Interviewer: The binder covers a mixed surface on its target, a type III secretion protein from Pseudomonas: helices beside a proline-rich loop, with charged and aromatic side chains close together. The target sequence is MTDEQWVGWWCCTWRWMHPKWKSSVREQWGIDFDVCMGVWRSRHDALLTLLGIPPSAPPEPEPNVIEWLSLTEAQRLQALALVRAICLAAPNDQLSDEQWSWCRGVAKALRPGLWLNENVTDPRAILAGWLGERCWSRLRLLWPPEEVPEPAFNVPARKLDALWRSVLWRVRA
The starting binder, an 81-residue minibinder, is MEFDDKADYFDDMAKFKIYLILWRKYRRYRRNYYSSGGDDDDDDDGDGDGFFSEELFLDLMRLVDQFPDDDEVLIIILLAL

Predicted complex (target, then binder):
């Protein structure tokens, strides 16, 4: 990922957002997002505020975010399905028996039941915990606003790293 | 959604090139500031971020937003950094 791509994603994140966020802004603020985008010279701060994102300087590029953004949509869907099978113990019609067996092996090694809150039901909440609040406030825009789960921010970082590195390795193989 | 396809839109934004220059200067300052040793004795009244703080970076972005792309103020900002 280039510096241009990183700065663009951090500062102008709405360019990648799901279209339903425009409807959400209209419902919440009574404002047409496209009008704000087209006419205001200070649009960076205003547009982020409408999306509930505090403006901030881009940090050092986050390797975990960069890797997630480098995936295809199919790879992202597969990664979420694998995490659902590993961490949430939900049977998964979308996984082969071989993928399911692999997920059970990872679950035995990581034991997510010991560190993951029982109320977590969406693998995207676990993704939020891995990426952190500042990155998640931007990444969540990729999904419709009604699909965005409560993030699981109080999860051990080493466990999340091991989980997501294993899953992303598997998805790329 | 592939990130690379969206990044090409930024070549059409002249001010985005100025944001990128500002950020590269900010990033270089922050790396040098923290790599030269932490400031344990805070005699300069700063909050440990030095003069090129996050708030100054955001103020410079806001200033850049207010002016046309070829405005002399934008050129002065770039030369000062």
């Amino acid at each position: 990922m280039t510096d241009e791509q990183w700065v663009g994603w951090w500062c102008c994140t709405w360019r990648w957002m799901h279209p339903k966020w425009k409807s959400s802004v209209r419902e919440q603020w009574g404002i047409d997002f496209d009008v704000c985008m087209g006419v205001w010279r200070s649009r960076h701060d205003a547009l982020l505020t409408l999306l509930g994102i505090p403006p901030s300087a881009p940090p050092e590029p986050e390797p975990n975010v960069i890797e997630w953004l480098s995936l295809t949509e199919a790879q992202r869907l597969q990664a979420l399905a694998l995490v659902r099978a590993i961490c949430l113990a939900a049977p998964n019609d979308q996984l082969s028996d071989e993928q399911w067996s692999w997920c059970r092996g990872v679950a035995k090694a990581l034991r997510p039941g010991l560190w993951l809150n029982e109320n977590v039901t969406d693998p995207r909440a676990i993704l939020a915990g891995w990426l952190g609040e500042r990155c998640w406030s931007r990444l969540r825009l990729l999904w419709p606003p009604e699909e965005v789960p409560e993030p699981a921010f109080n999860v051990p970082a080493r466990k999340l790293d091991a989980l997501w590195r294993s899953v992303l390795w598997r998805v790329r193989a | 959604m592939e990130f690379d396809d969206k990044a090409d839109y930024f070549d059409d934004m002249a001010k985005f090139k100025i944001y990128l220059i500002l950020w590269r200067k900010y990033r270089r300052y922050r790396r040098n500031y923290y790599s030269s040793g932490g400031d344990d004795d805070d005699d300069d009244d700063g909050d440990g971020d030095g003069f090129f703080s996050e708030e100054l970076f955001l103020d410079l972005m806001r200033l850049v937003d207010q002016f046309p792309d070829d405005d002399e103020v934008l050129i002065i900002i770039l030369l000062a950094l």
What does it meet there?

Designer: Its first loop and first helix lie along the target's early helices, from Asp3 to Trp16. Further down, helix 1 reaches the loop from Pro55 to Pro61. Helix 2 covers that loop too, then Cys11 and the stretch from Ser42 to Asp45. Nothing here has been tested at the bench: the structures and every effect on binding are computed.

Interviewer: Start with E2L+L20W+F67L. Is it predicted to strengthen or weaken the complex with the target?

Designer: In the parent sequence, Leu20 on helix 1 sits against the target's Asp3, Glu4 and Val7. Glu2 has no steady contact, and Phe67 only grazes Arg41. The variant is predicted to weaken the complex, by a wide margin, so the parent stays. The model finds no reliable placement for the new side chains. Tryptophan is much bulkier than leucine and may not fit at 20, but the three replacements aren't separated.

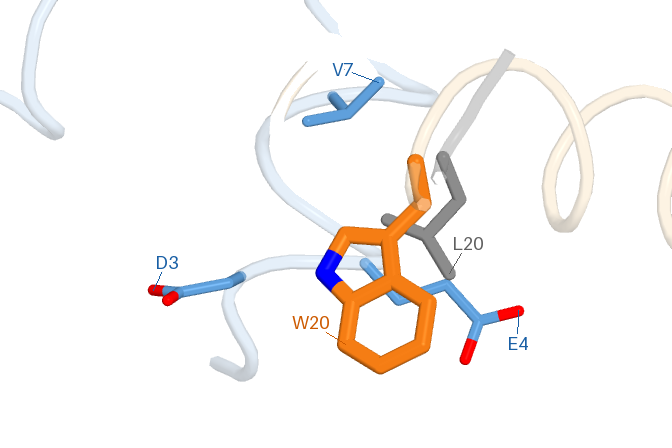
Close-up of L20W beside the target's Asp3, Glu4 and Val7, with the old side chain gray, the new one orange and the target's residues blue. Dashes in these pictures mark polar contacts in a single prediction; the discussion ignores those that don't recur across predictions.

Interviewer: Next, M13E+R31N+R62Y. Is it predicted to raise, lower or preserve binding?

Designer: Met13 has no steady contact. Arg31 on helix 1 forms a salt bridge with the target's Glu60, and Arg62 on helix 2 forms one with Asp45. Binding is predicted to be lowered, and greatly; the parent is unchanged. The variant's pose is too uncertain to read contacts from. Neither asparagine nor tyrosine carries the positive charge those two acids were paired with, which is a likely part of the cost.

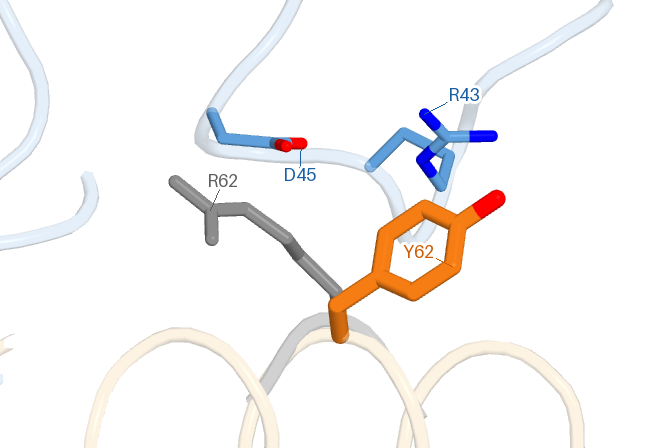
Close-up of R62Y beside the target's Arg43 and Asp45.

Interviewer: With respect to the target, is the F3I+M61L variant predicted to bind more tightly than the parent sequence?

Designer: Phe3, in the first loop, touches the target's Met1, Gln5, Trp9, Trp16 and Leu69. Met61 on helix 2 touches Cys11 and His44. No; binding is predicted to be weaker, and the parent is kept. Ile3 keeps only slight contact with Met1 and Gln5, while Leu61 keeps His44 but loses Cys11. The smaller, non-aromatic side chain at 3 probably covers less of this aromatic patch, though M61L may contribute.

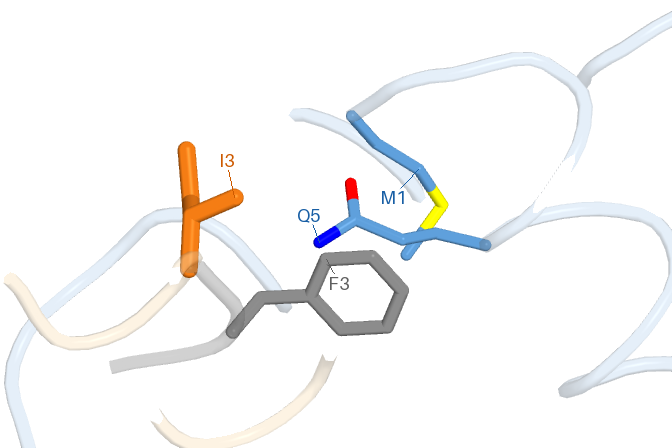
Close-up of F3I beside the target's Met1 and Gln5, with the old binder laid onto the new pose.

Interviewer: Is Y9Q+L58M predicted to make the binder stickier to the target?

Designer: Tyr9 only brushes the target's Arg15. Leu58 on helix 2 sits against Pro55 and Ser56. No, it is predicted to be less sticky, so the parent stands. Gln9 still brushes Arg15, and Met58 even adds Ala57. Elsewhere, though, the binder's Glu54 loses its salt bridge with the target's Arg134, which may outweigh that gain.

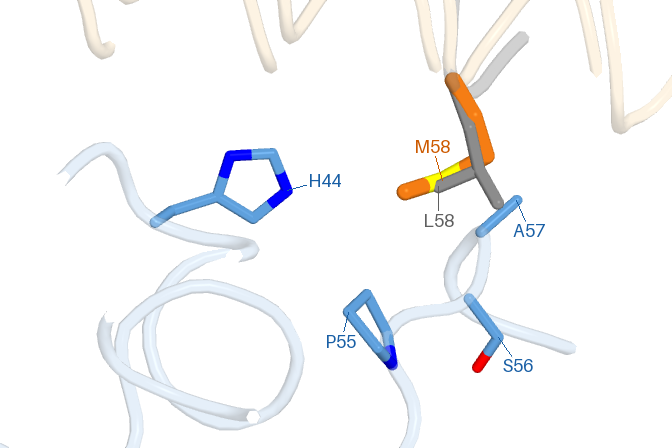
Close-up of L58M beside the target's His44, Pro55, Ser56 and Ala57.

Interviewer: Suppose I introduce R62K+D65N. What is predicted to happen to binding?

Designer: Both positions are on helix 2: Arg62 pairs with the target's Asp45, and Asp65 rests against Ser42. Binding is predicted to decrease, and the parent remains. The new contacts can't be read with confidence. Lysine keeps the positive charge at 62, so charge loss there can't be the explanation. Asparagine does remove a negative charge close to the target's arginines, a possible cost that this pair doesn't isolate.

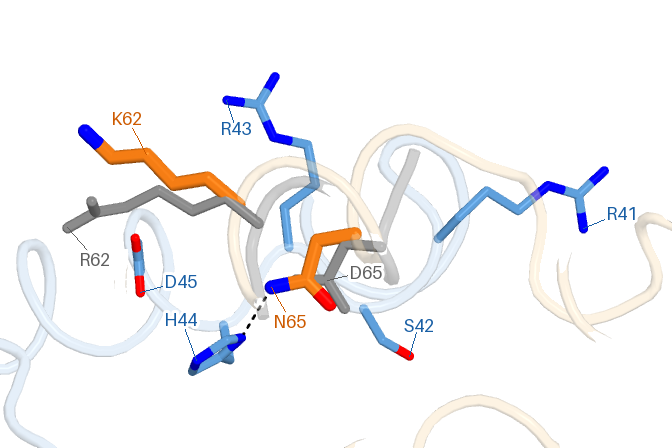
Close-up of R62K and D65N beside the target's Arg41, Ser42, Arg43, His44 and Asp45.

Interviewer: Rank R27K+E54L against the parent sequence: which is predicted to bind the target more strongly?

Designer: Arg27 on helix 1 forms salt bridges with the target's Asp3 and Glu60. Glu54 on helix 2 pairs with Arg134, hydrogen-bonds to the backbone of Ala57 and touches Ser56. The parent is predicted to bind far more strongly and is retained. The variant has no dependable pose. Leucine can't replace Glu54's charge or hydrogen bond, whereas lysine at least keeps the charge at 27; the shares of blame remain unknown.

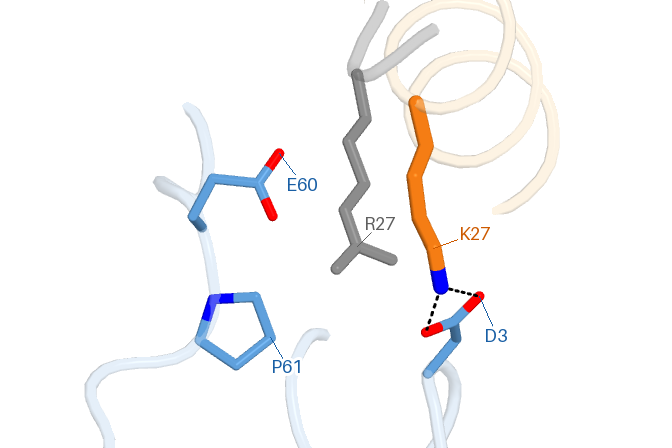
Close-up of R27K beside the target's Asp3, Glu60 and Pro61.

Interviewer: Now K6I+E54L. Is it predicted to strengthen or weaken the complex?

Designer: Lys6, in the first loop, hydrogen-bonds to the backbone of the target's Arg15 and lies against Trp16. Glu54 has the contacts just described. The complex is predicted to be much weaker, so the parent holds. The new contacts are unresolved. Both replacements swap a charged side chain for a greasy one that can't hydrogen-bond, which probably hurts.

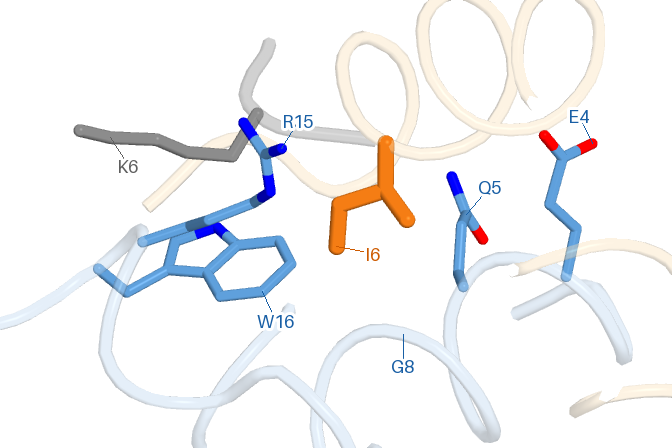
Close-up of K6I beside the target's Glu4, Gln5, Gly8, Arg15 and Trp16, with the variant laid onto the earlier design's pose.

Interviewer: Is E54Y+L58M predicted to raise, lower or preserve binding?

Designer: Glu54 again starts with its salt bridge to the target's Arg134, and Leu58 with Pro55 and Ser56. Binding is predicted to be lowered, by a large step, and the parent stays put. The model can't place either new side chain with confidence. Tyrosine is polar but lacks the negative charge facing Arg134, a plausible reason, with L58M a possible contributor.

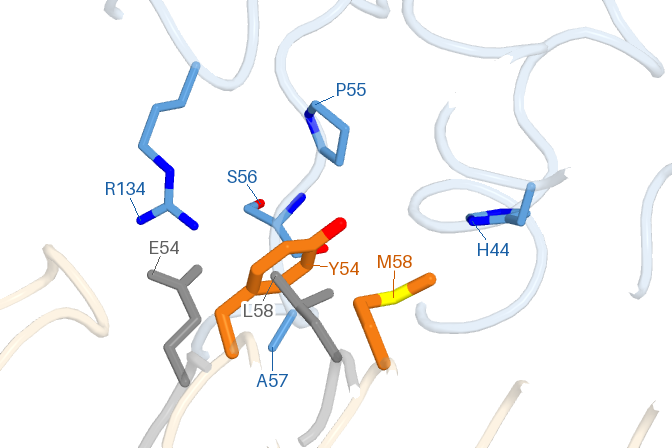
Close-up of E54Y and L58M beside the target's His44, Pro55, Ser56, Ala57 and Arg134.

Interviewer: Is the F10I+R62Q variant predicted to bind more tightly than the parent sequence?

Designer: Phe10, near the start of helix 1, touches the target's Gly8, Cys12, Arg15 and Trp16. Arg62 pairs with Asp45. No; binding is predicted to be weaker, and the parent is not replaced. The contacts that follow are unclear. The variant gives up an aromatic ring near Trp16 and a positive charge near Asp45, and either could matter.

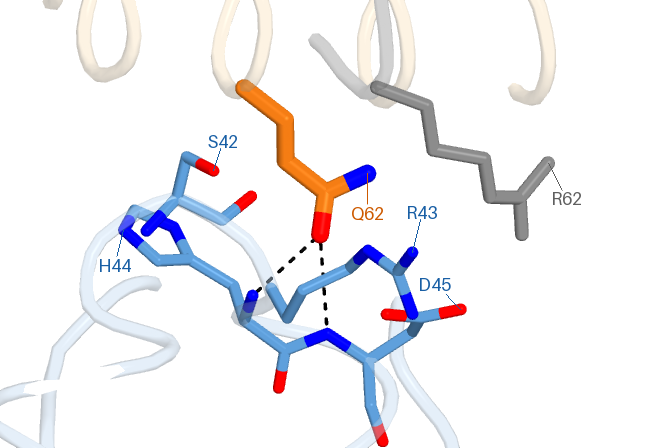
Close-up of R62Q beside the target's Ser42, Arg43, His44 and Asp45.

Interviewer: Is A7F+D59A predicted to make the binder stickier?

Designer: Ala7, in the first loop, touches the target's Gln5. Asp59 on helix 2 has no steady contact. Yes, it is predicted to be stickier, and this variant becomes the parent sequence. Phe7 keeps Gln5 and adds Trp16, while the neighboring Phe3 gives up Gln5. The larger aromatic side chain likely covers more of the target; Ala59 still touches nothing steadily, so its share is unknown.

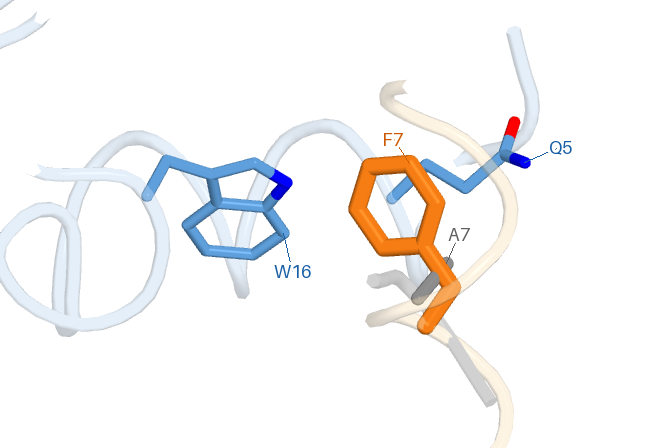
Close-up of A7F beside the target's Gln5 and Trp16.

Interviewer: On that new parent, I introduce M1L+F16L+L20V. What is predicted to happen to binding?

Designer: Met1 of the binder now only skims the target's Glu73 and Arg76. Phe16 touches Glu4, Val7 and Gly8, and Leu20 touches Asp3, Glu4 and Val7. Binding is predicted to increase, and the variant is carried forward. Leu16 and Val20 keep the same neighbors as before. Leu1 gains Trp16, Leu69 and Leu142, plus a backbone-to-backbone hydrogen bond with Leu69. That new greasy contact is a likely help, though the three replacements arrive together.

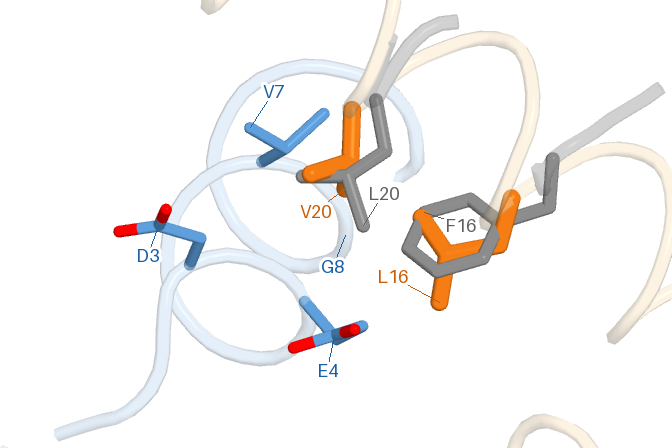
Close-up of F16L and L20V beside the target's Asp3, Glu4, Val7 and Gly8.

Interviewer: Rank F3V+D65N+A80S against this parent sequence: which is predicted to come out stronger?

Designer: Phe3 touches the target's Met1, Gln5, Trp9 and Trp16. Asp65 hydrogen-bonds to both the backbone and the side chain of His44 and touches Ser42. Ala80 has no steady contact. The parent is predicted to be the stronger binder and is kept. Val3 holds nothing steadily, Asn65 moves to Arg41, and Ser80 stays idle. Losing the large aromatic at 3 and the charge at 65 both plausibly add to the predicted loss.

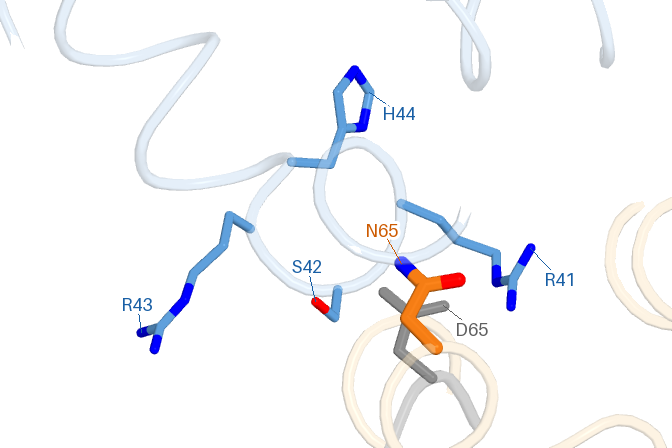
Close-up of D65N beside the target's Arg41, Ser42, Arg43 and His44.

Interviewer: Is Y9T+W23Y predicted to strengthen or weaken the complex?

Designer: Tyr9 has no steady contact. Trp23 on helix 1 touches the target's Asp3, Trp6, Val7, Pro58 and Pro61, and hydrogen-bonds to the backbone of Pro58. The complex is predicted to strengthen, and this variant becomes the parent. Tyr23 keeps Trp6, Val7 and Pro58, and now hydrogen-bonds to the backbone of Pro59. Thr9 touches nothing steadily, and Arg27 loses its salt bridge with Glu60. With fewer contacts overall, the predicted gain isn't explained by what the model shows.

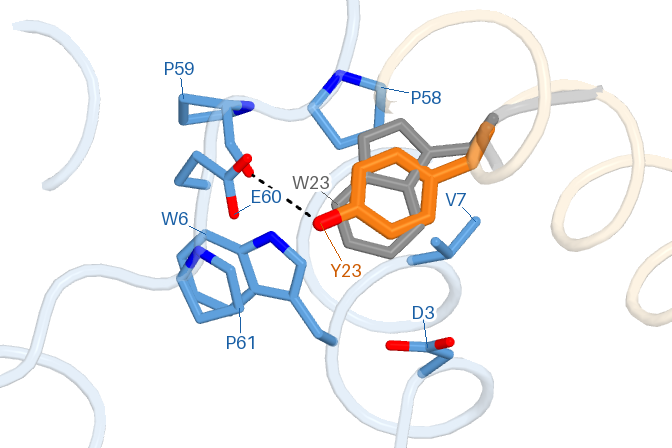
Close-up of W23Y beside the target's Asp3, Trp6, Val7, Pro58, Pro59, Glu60 and Pro61.

Interviewer: Is D11T+D65N+I77F predicted to raise, lower or preserve binding?

Designer: Asp11 and Ile77 have no steady contacts. Asp65 touches the target's Arg43 and hydrogen-bonds to His44, backbone and side chain. Binding is predicted to be lowered, and the parent stays. Asn65 turns up against Arg41 instead, Thr11 just reaches Arg41, and Phe77 touches nothing steadily. The binder's Lys15 also loses its hydrogen bond to the backbone of Arg41. Removing the negative charge at 65 is a reasonable suspect, but not an isolated one.

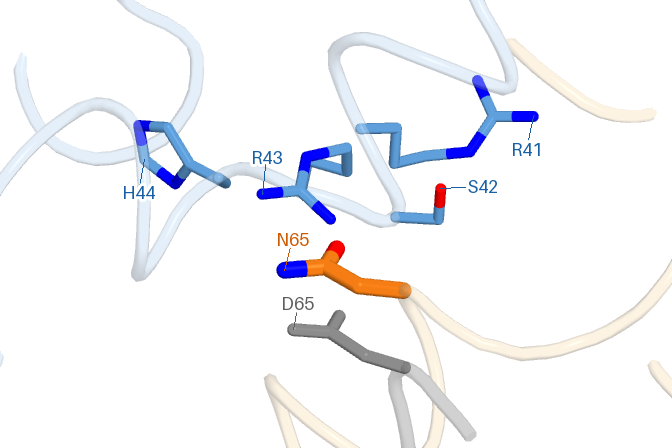
Close-up of D65N beside the target's Arg41, Ser42, Arg43 and His44.

Interviewer: With respect to the target, is the Y19F+R62M variant predicted to bind more tightly than the parent sequence?

Designer: Tyr19 on helix 1 touches the target's Cys11, and Arg62 pairs with Asp45. No; binding is predicted to be weaker, so the parent remains. Phe19 sits against His44 instead of Cys11. Met62 still touches Asp45, but it is uncharged and can't form the salt bridge, probably part of the loss.

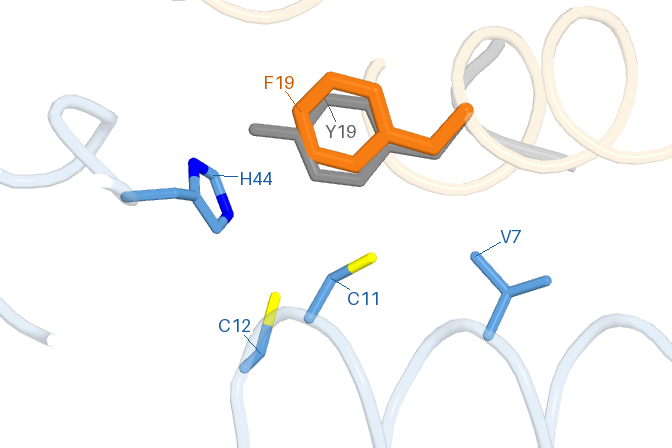
Close-up of Y19F beside the target's Val7, Cys11, Cys12 and His44.

Interviewer: Is F3S+R24H predicted to make the binder stickier?

Designer: Phe3 touches the target's Gln5 and Trp16, and Arg24 on helix 1 forms a salt bridge with Asp3. No, it is predicted to be far less sticky, and the parent is retained. Ser3 makes no steady contact. His24 stays on Asp3 with a hydrogen bond but no salt bridge. Serine is small and polar, a poor substitute for a large aromatic beside Trp16, which likely contributes.

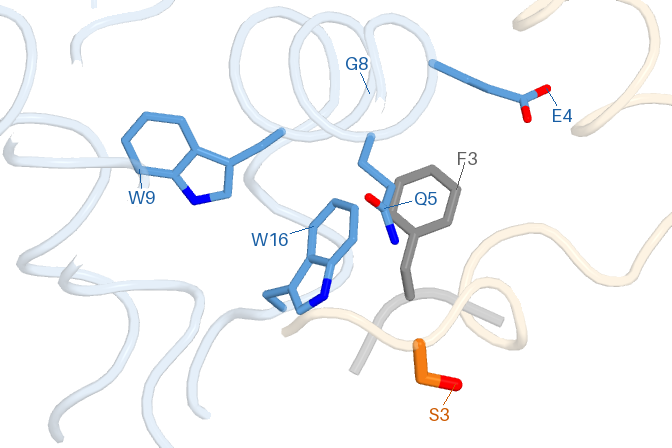
Close-up of F3S beside the target's Glu4, Gln5, Gly8, Trp9 and Trp16.

Interviewer: And if I introduce V20I+F57L+D65E, what is predicted to happen to binding?

Designer: Val20 touches the target's Asp3, Glu4 and Val7; Phe57 on helix 2 touches Ala57 and Pro58; Asp65 holds His44 and touches Arg43. Binding is predicted to decrease sharply, and the parent stands. No trustworthy pose emerges. Glutamate keeps the charge but is longer, so size may matter at 65. The contacts can't say which replacement does the harm.

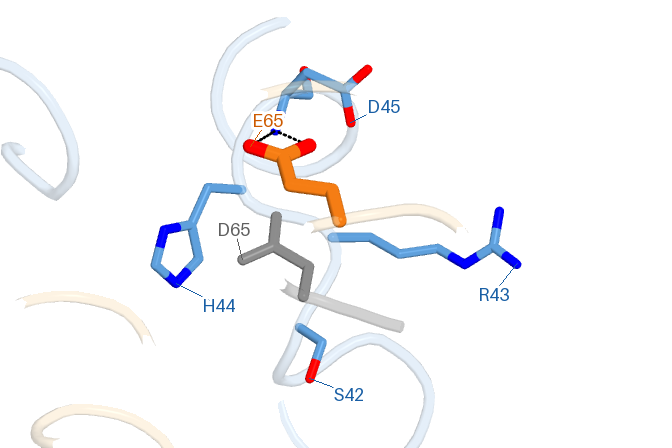
Close-up of D65E beside the target's Ser42, Arg43, His44 and Asp45.

Interviewer: Which sequence is the best overall, then?

Designer: The parent that includes Y9T+W23Y, predicted to bind far better than the starting design: LEFDDKFDTFDDMAKLKIYVILYRKYRRYRRNYYSSGGDDDDDDDGDGDGFFSEELFLALMRLVDQFPDDDEVLIIILLAL

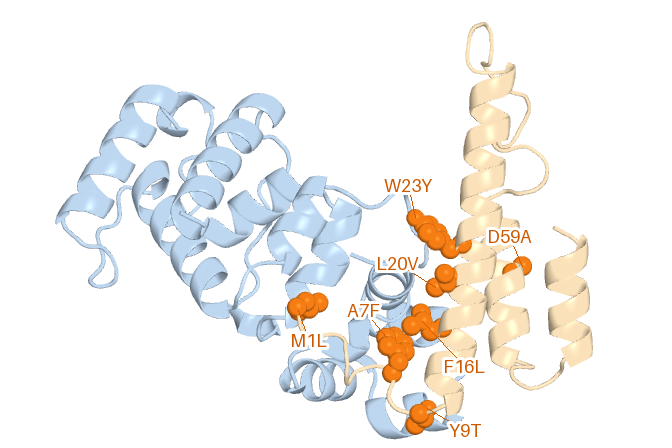
The whole final complex, with the target pale blue, the binder pale orange and the side chains that differ from the start shown as orange spheres.

Interviewer: What does this target want from a binder?

Designer: Near the target's Trp16, the predictions favor large greasy side chains: Phe at 3, 7 and 10, and Leu at 1. Ile, Val and Ser at 3 all appear in variants predicted to be weaker, always with company. Lys6 belongs beside them, reaching the backbone of Arg15.

Along helix 1, compact greasy side chains suit 16 and 20, and Tyr suits 23. Arg at 24, 27 and 31 faces the target's Asp3 and Glu60.

On helix 2, the predictions favor Glu54 opposite Arg134, Phe57 and Leu58 against the proline-rich loop, and Met61 on Cys11 and His44. They also favor Arg62 opposite Asp45, and Asp65 at His44 and Arg43. Lys, Gln, Met and Tyr at 62 all sit in losing variants, as do Asn and Glu at 65.

So the predictions favor keeping charge at the paired positions, leaving Phe3 large, and not putting Trp at 20. Hold each point loosely, since every replacement is tried in company and none is proven alone.